# Interface substitutions in a minibinder against a bacterial ABM domain protein

The target is a bacterial ABM domain-containing protein.

Target sequence: MIVVYAKSIVPEKNIDKYLEIAKKLAEETRKEKGNIFYEMVQDKNNRSVLAFIEKWENMEVLDKHMKTPHFTTFVPQLNELREGESELVIHEVLF

Starting binder sequence: MSPREALFRLYYAFLSSVKNPEGYRRYRRRMKEFRRKYSGDPEIYRFADEFLKLVERLRREAQ

Predicted structure:
């Protein structure tokens, strides 16, 4: 069981469009076998800090997710709206 | 960091660069280097090769 945290810095002018695209990505992702949850979160103290927080059954399911049409279509569009690189951290669930 | 986790992070950056010509060339090179580094690990090599070819296809389709 794994948790993924994928943080991006999104300029204020791009937040609404970023969230629109992220919502489409999340809606398709939640339909995938082995996705436990998939949520967009925003730092309460900094609106520009947006992150996906995700839970997956295992690394094999995550691999399949990263190859889906919705992932490969929407991730590049989200990248056009963010600054710099996203921070992606994969966690093993311990309890 | 495990090789599999490192590969997923590299793929994420590579995919994110698909519409940026300079970024695409840089990450494509890094992905090829990663694949070569793990030529002795069939599972990691296969994942790296699949990711490389996938992003290369997406780049061609975006033109």
């Amino acid at each position: 069981m794994i948790v993924v945290y994928a943080k991006s810095i999104v300029p204020e002018k791009n937040i609404d469009k970023y969230l629109e695209i992220a919502k489409k990505l999340a809606e398709e992702t939640r339909k995938e076998k082995g996705n436990i949850f998939y949520e967009m979160v925003q730092d309460k103290n900094n609106r520009s800090v947006l992150a996906f927080i995700e839970k997956w059954e295992n690394m094999e399911v995550l691999d399949k997710h990263m190859k889906t049409p919705h992932f490969t279509t929407f991730v590049p569009q989200l990248n056009e709206l963010r600054e710099g690189e996203s921070e992606l951290v994969i966690h093993e669930v311990l309890f | 960091m495990s090789p599999r986790e490192a590969l997923f992070r590299l793929y994420y950056a590579f995919l994110s660069s698909v519409k940026n010509p300079e970024g695409y060339r840089r990450y494509r090179r890094r992905m090829k280097e990663f694949r070569r580094k793990y030529s002795g690990d069939p599972e990691i090599y296969r994942f790296a090769d699949e990711f490389l070819k996938l992003v290369e296809r997406l780049r061609r389709e975006a033109q």

All structures and effects described here are computed predictions, and none has been measured in the laboratory.

## Contacts around target K67, P76 and L88

Round 1 makes the substitution F51→K in helix 3 of the binder, where the phenylalanine lies against target K67. Predicted binding is weaker, so the starting sequence remains the working design, the best so far and the basis for the next round. The variant cannot be placed reliably on the target, but a lysine here would remove aromatic packing and could repel K67.

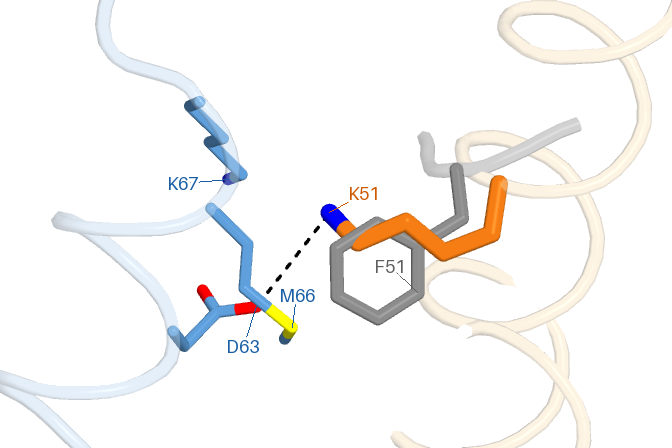
Binder F51→K, with the old side chain in gray, the new one in orange and target D63, M66 and K67 in blue. These views use one predicted model apiece and draw its polar contacts as dashes; only those that persist from model to model count as bonds in the text.

Round 2 applies V18→I to a binder helix 1 residue that touches target P76. The variant ranks lower. Its binding geometry is uncertain, so the contacts do not explain the cost of the extra carbon.

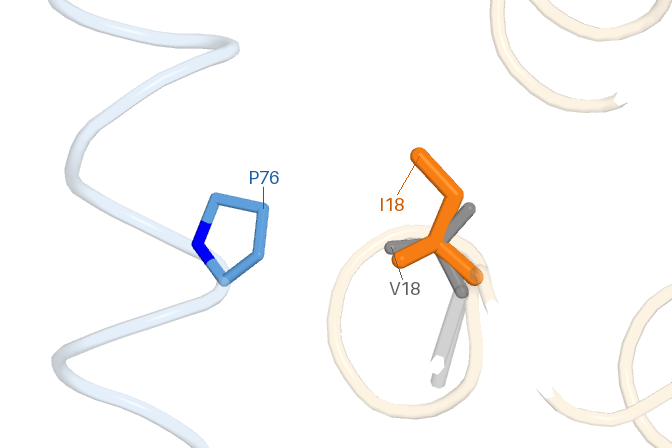
Binder V18→I beside target P76.

In round 3, F51→E puts an acid in place of the binder ring that rests on target K67. Computed binding goes down, and no dependable arrangement of the complex emerges. Glutamate could in principle pair with the lysine, but since both charges fare poorly, loss of the large nonpolar surface is the likelier common cause.

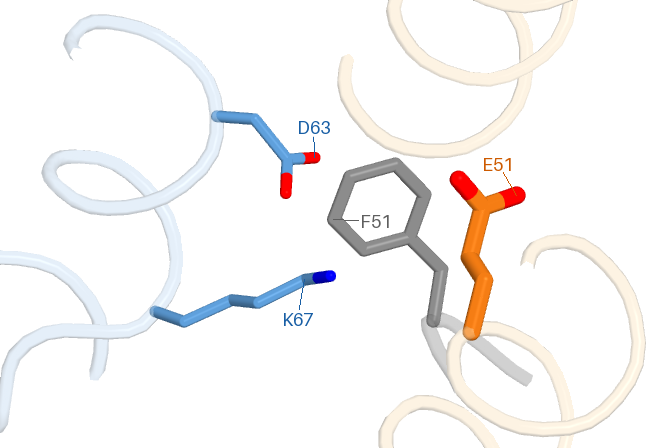
Binder F51→E with target D63 and K67.

Round 4 tests R9→Y in binder helix 1, where the arginine lies along target strand residue L88 and hydrogen bonds to its backbone. The substitution is predicted to weaken binding. The tyrosine's contacts are unresolved, though a rigid, neutral ring may be unable to reproduce the polar interactions of a flexible arginine.

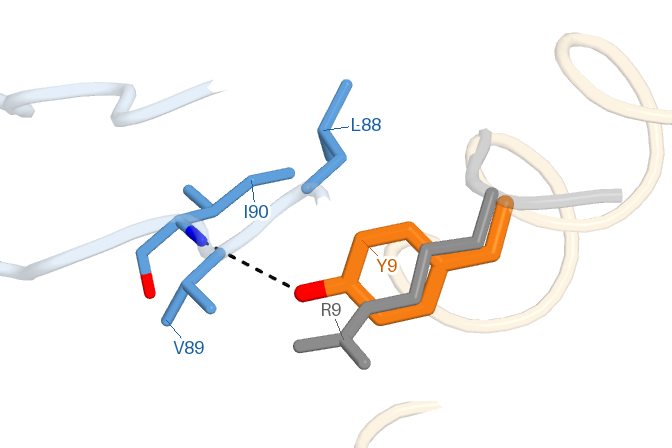
Binder R9→Y next to target L88, V89 and I90.

## Binder helix 1 against the target helices

Round 5 introduces F8→N at a binder ring nestled among target M59, L62, D63 and M66. Predicted binding is far weaker. The variant has no well-defined docked position, but a small polar amide probably cannot cover this largely hydrophobic patch as an aromatic ring does.

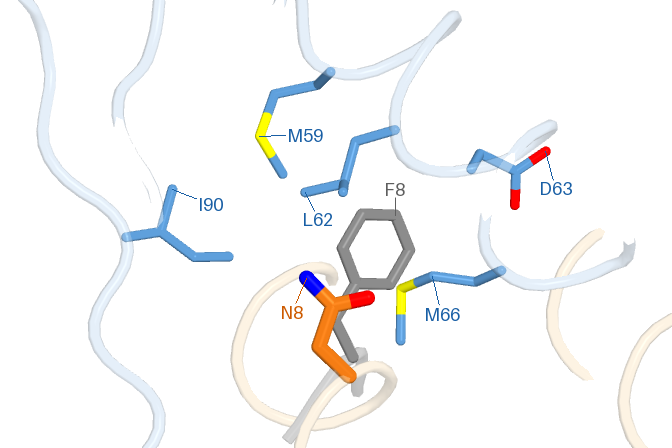
Binder F8→N, overlaid on the earlier design's pose, with target M59, L62, D63, M66 and I90.

In round 6, L15→I reshapes a binder side chain that meets target F71, T72, V75 and P76. The rank is essentially unchanged, and leucine stays. Isoleucine keeps the contacts with F71 and T72. Elsewhere, binder F8 gains target L88, binder F51 gains target M66, and binder Y12 loses target S86, so gains and losses may roughly cancel.

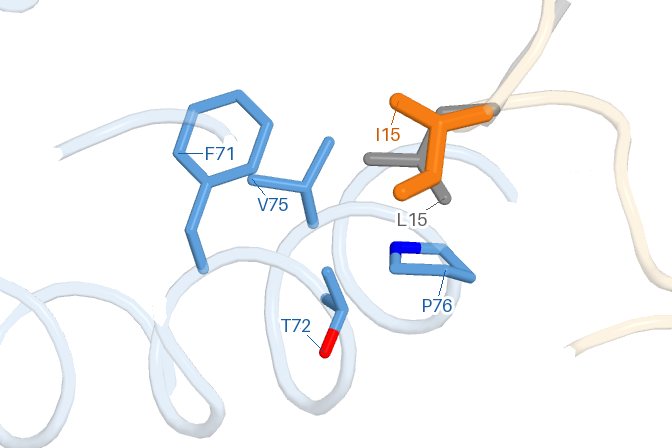
Binder L15→I among target F71, T72, V75 and P76.

Round 7 makes Y11→K, replacing a binder tyrosine that leans on target M66 and hydrogen bonds to its backbone. The change is predicted to destabilize the complex. Where the lysine would sit is unclear, but it plausibly fails to supply both a flat packing surface and a well-positioned hydrogen bond donor.

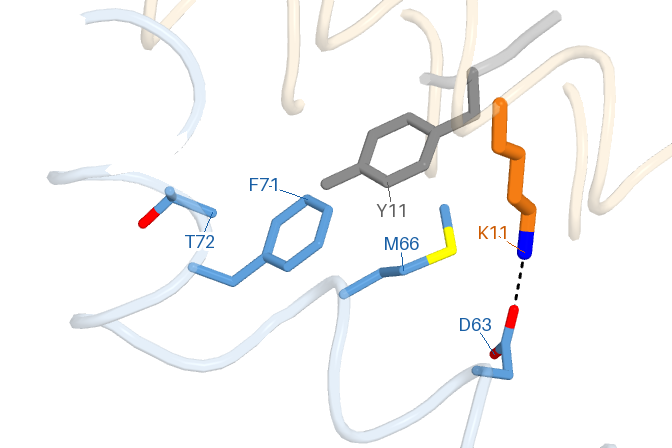
Binder Y11→K with target D63, M66, F71 and T72.

## The surfaces around target D63 and F71

Round 8 applies F47→Q in binder helix 3, where the phenylalanine abuts target D63. Computed binding goes up sharply, and the variant becomes the working design. The glutamine only grazes D63 in this model, although later models show a hydrogen bond between them. The gain may come from removing a hydrophobic ring from beside a carboxylate, which prefers water or polar partners.

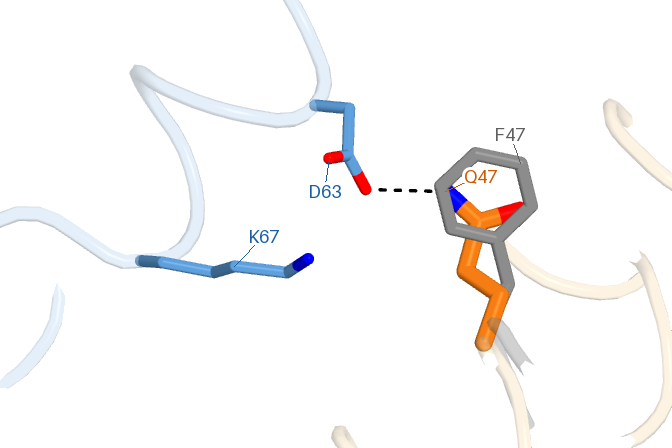
Binder F47→Q near target D63 and K67.

Round 9 adds Y12→I in binder helix 1, where the tyrosine spans target F71, V75, S86 and L88. Predicted binding is stronger, and I12 is carried forward with Q47.

The isoleucine sits against target M66 and F71. Binder E5 gains a hydrogen bond to the backbone of target I90, binder R9 trades its backbone bond with target L88 for a salt bridge to target E85, and binder Y11 reaches F71. Meanwhile, binder R4 loses a salt bridge to target E60, and binder F8 loses contact with target D63. A compact hydrophobic residue may let the whole helix settle more favorably.

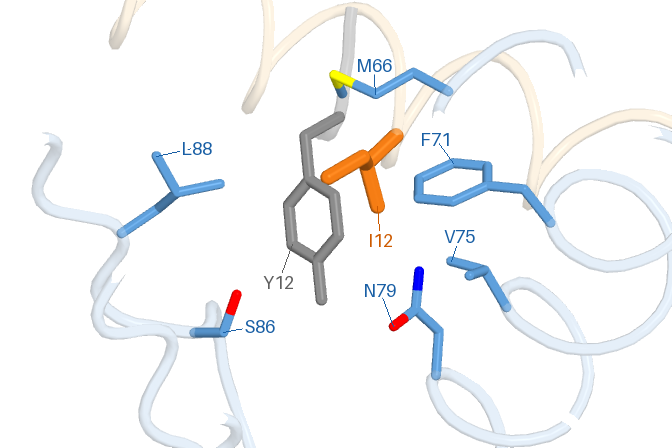
Binder Y12→I with target M66, F71, V75, N79, S86 and L88.

## Binder helix 3 beside target T72 and K67

In round 10, L58→F enlarges the binder residue that touches target T72. The variant ranks far lower than the working design. Phenylalanine still meets T72, so the contacts alone do not account for the drop, although the ring may be too bulky for the site.

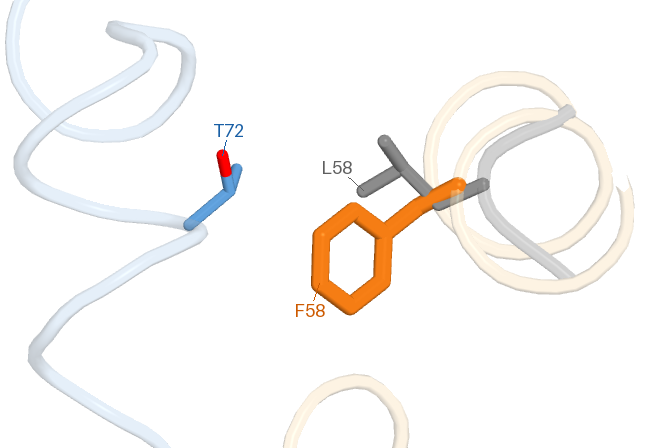
Binder L58→F against target T72.

Round 11 shortens the same binder leucine beside target T72 with L58→V. This is predicted to weaken binding. Valine also retains the T72 contact, and the results for a larger and a smaller residue together suggest that leucine's length and shape matter.

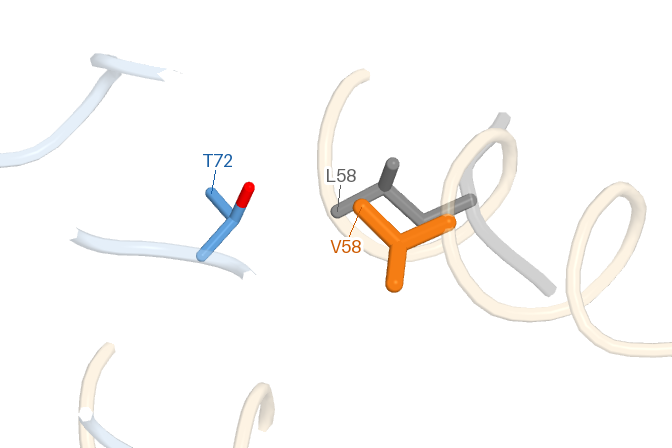
Binder L58→V against target T72.

Round 12 tests L54→V one helical turn away, where the binder leucine lies against target K67. Computed binding stays about level, and the substitution is not kept. Valine maintains the K67 contact, while binder S16 loses its packing against target P76 and N79. Position 54 appears more tolerant of shortening than position 58.

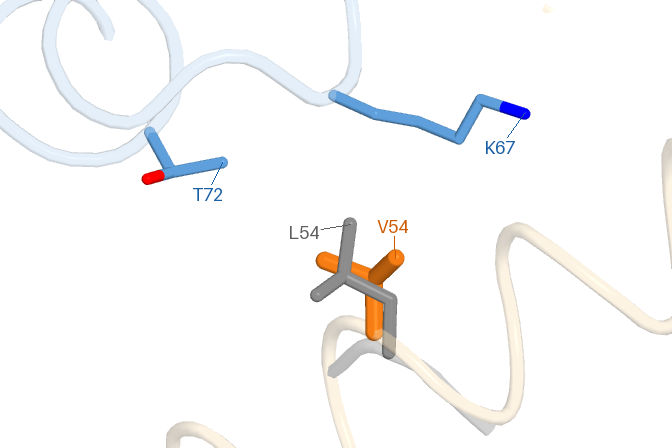
Binder L54→V with target K67 and T72.

## The target patch from M59 to M66

Round 13 makes F8→Y, adding a hydroxyl to the binder ring that now contacts target M59, L62, M66 and I90. The substitution is predicted to stabilize the complex and joins I12 and Q47 in the working design. Tyrosine preserves those contacts, extends to target L88 and hydrogen bonds to target D63. Given the asparagine result, a polar group seems to help here provided the aromatic packing remains.

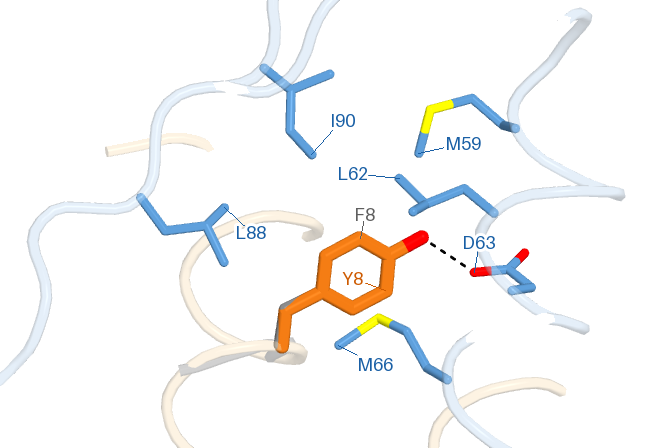
Binder F8→Y among target M59, L62, D63, M66, L88 and I90.

## The target surface from F71 to N79

In round 14, L15→G removes the binder side chain that covers target F71, T72 and P76. Predicted binding is much weaker. Glycine only brushes target P76 and N79. Binder Y8 gains packing with target D63, and the binder I12 backbone bonds to target N79 and R82, but binder R9, Y11 and S16 respectively lose the salt bridge to target E85, the bond to target M66 and the contact with target P76. Lost hydrophobic bulk probably shifts the binder, and glycine may also loosen its helix.

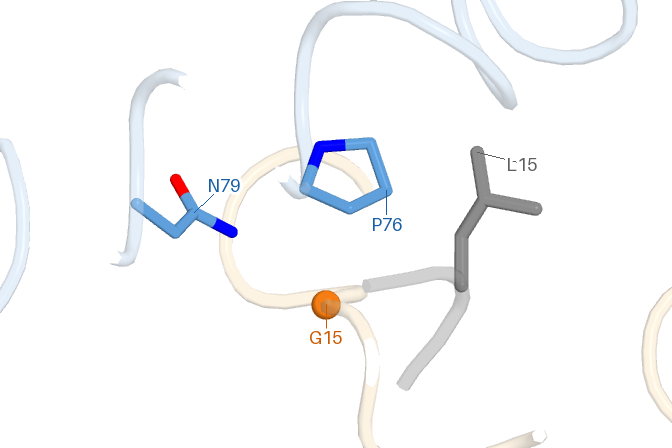
Binder L15→G, with the old binder overlaid on the new pose, near target P76 and N79.

Round 15 applies S16→Q to a binder serine that touches target P76 and hydrogen bonds to target N79. The variant ranks lower. Glutamine lies against N79 and bonds to both N79 and target E80, but leaves P76. The added polar contact may not repay the cost of ordering a longer side chain and stripping it of water.

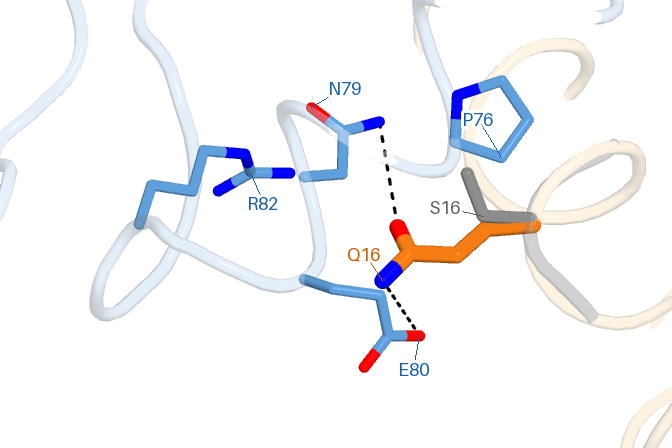
Binder S16→Q with target P76, N79, E80 and R82.

Round 16 introduces L58→F at the contact with target T72, this time in a binder carrying Y8. Computed binding goes down, though less steeply than in round 10. The ring still touches T72, while binder Q47 loses its hydrogen bond to target D63, which suggests that extra bulk disturbs the seating of helix 3.

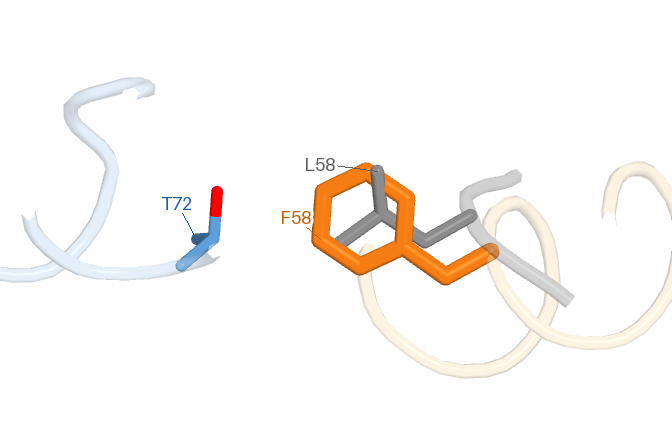
Binder L58→F beside target T72.

## The target strand at I90

Round 17 tests E5→D in binder helix 1, where the glutamate rests on target I90 and hydrogen bonds to its backbone. The change is predicted to weaken binding. Aspartate scarcely reaches target L88, V89 and I90. Binder R9 switches from target E85 back to the L88 backbone, and binder Q47 loses its bond to target D63. Since the charge is the same, shorter reach is the likely cause.

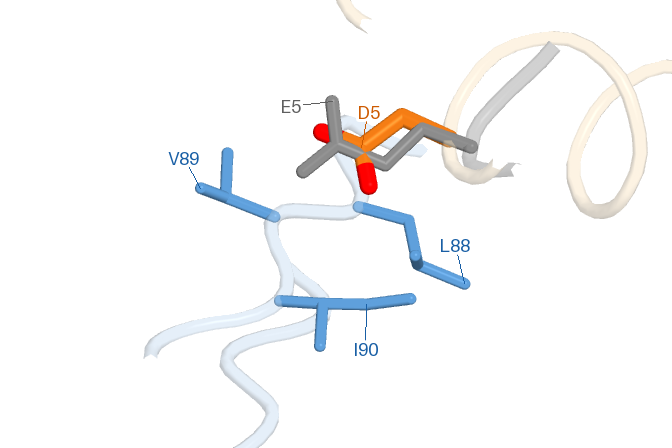
Binder E5→D alongside target L88, V89 and I90.

## The interface as a whole

The best design overall comes from round 13 and carries F8→Y/Y12→I/F47→Q. It ranks far higher than the start, and its interface is predicted with confidence.

Final binder sequence: MSPREALYRLYIAFLSSVKNPEGYRRYRRRMKEFRRKYSGDPEIYRQADEFLKLVERLRREAQ

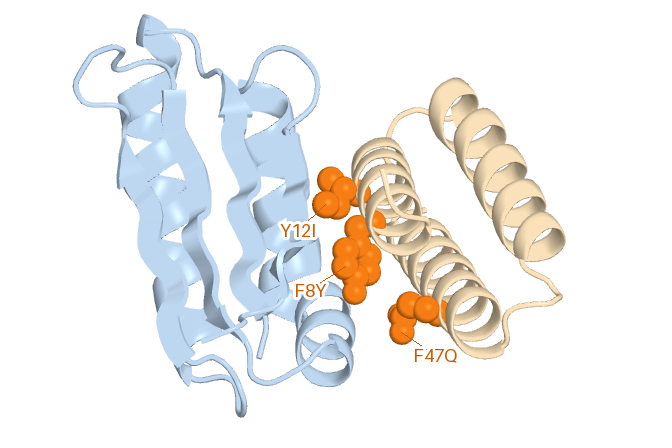
The final complex, with the target in pale blue, the binder in pale orange and the side chains that differ from the start as orange spheres.

The predictions favor a binder whose helix 1 covers the target's hydrophobic surface around M59, L62, M66 and F71. This takes an aromatic ring at binder position 8, preferably a tyrosine that can bond to target D63, together with tyrosine at 11, a compact isoleucine at 12, and leucine or isoleucine at 15. Around this core, binder E5 reaches the backbone of target I90, binder R9 pairs with target E85, and the small binder S16 bonds to target N79.

On binder helix 3, the models prefer a polar glutamine at 47 facing target D63, phenylalanine at 51 and leucine or valine at 54 against target K67, and leucine at 58 against target T72. Binder R4 and E50 form modelled salt bridges with target D63 and K67, but neither position is varied.

In the binder, the predictions argue against a hydrophobic ring at 47, charged replacements at 11 or 51, loss of bulk at 8 or 15, and tyrosine at 9. They also disfavor a shorter acid at 5, larger residues at 16 or 18, and either a larger or a smaller side chain at 58.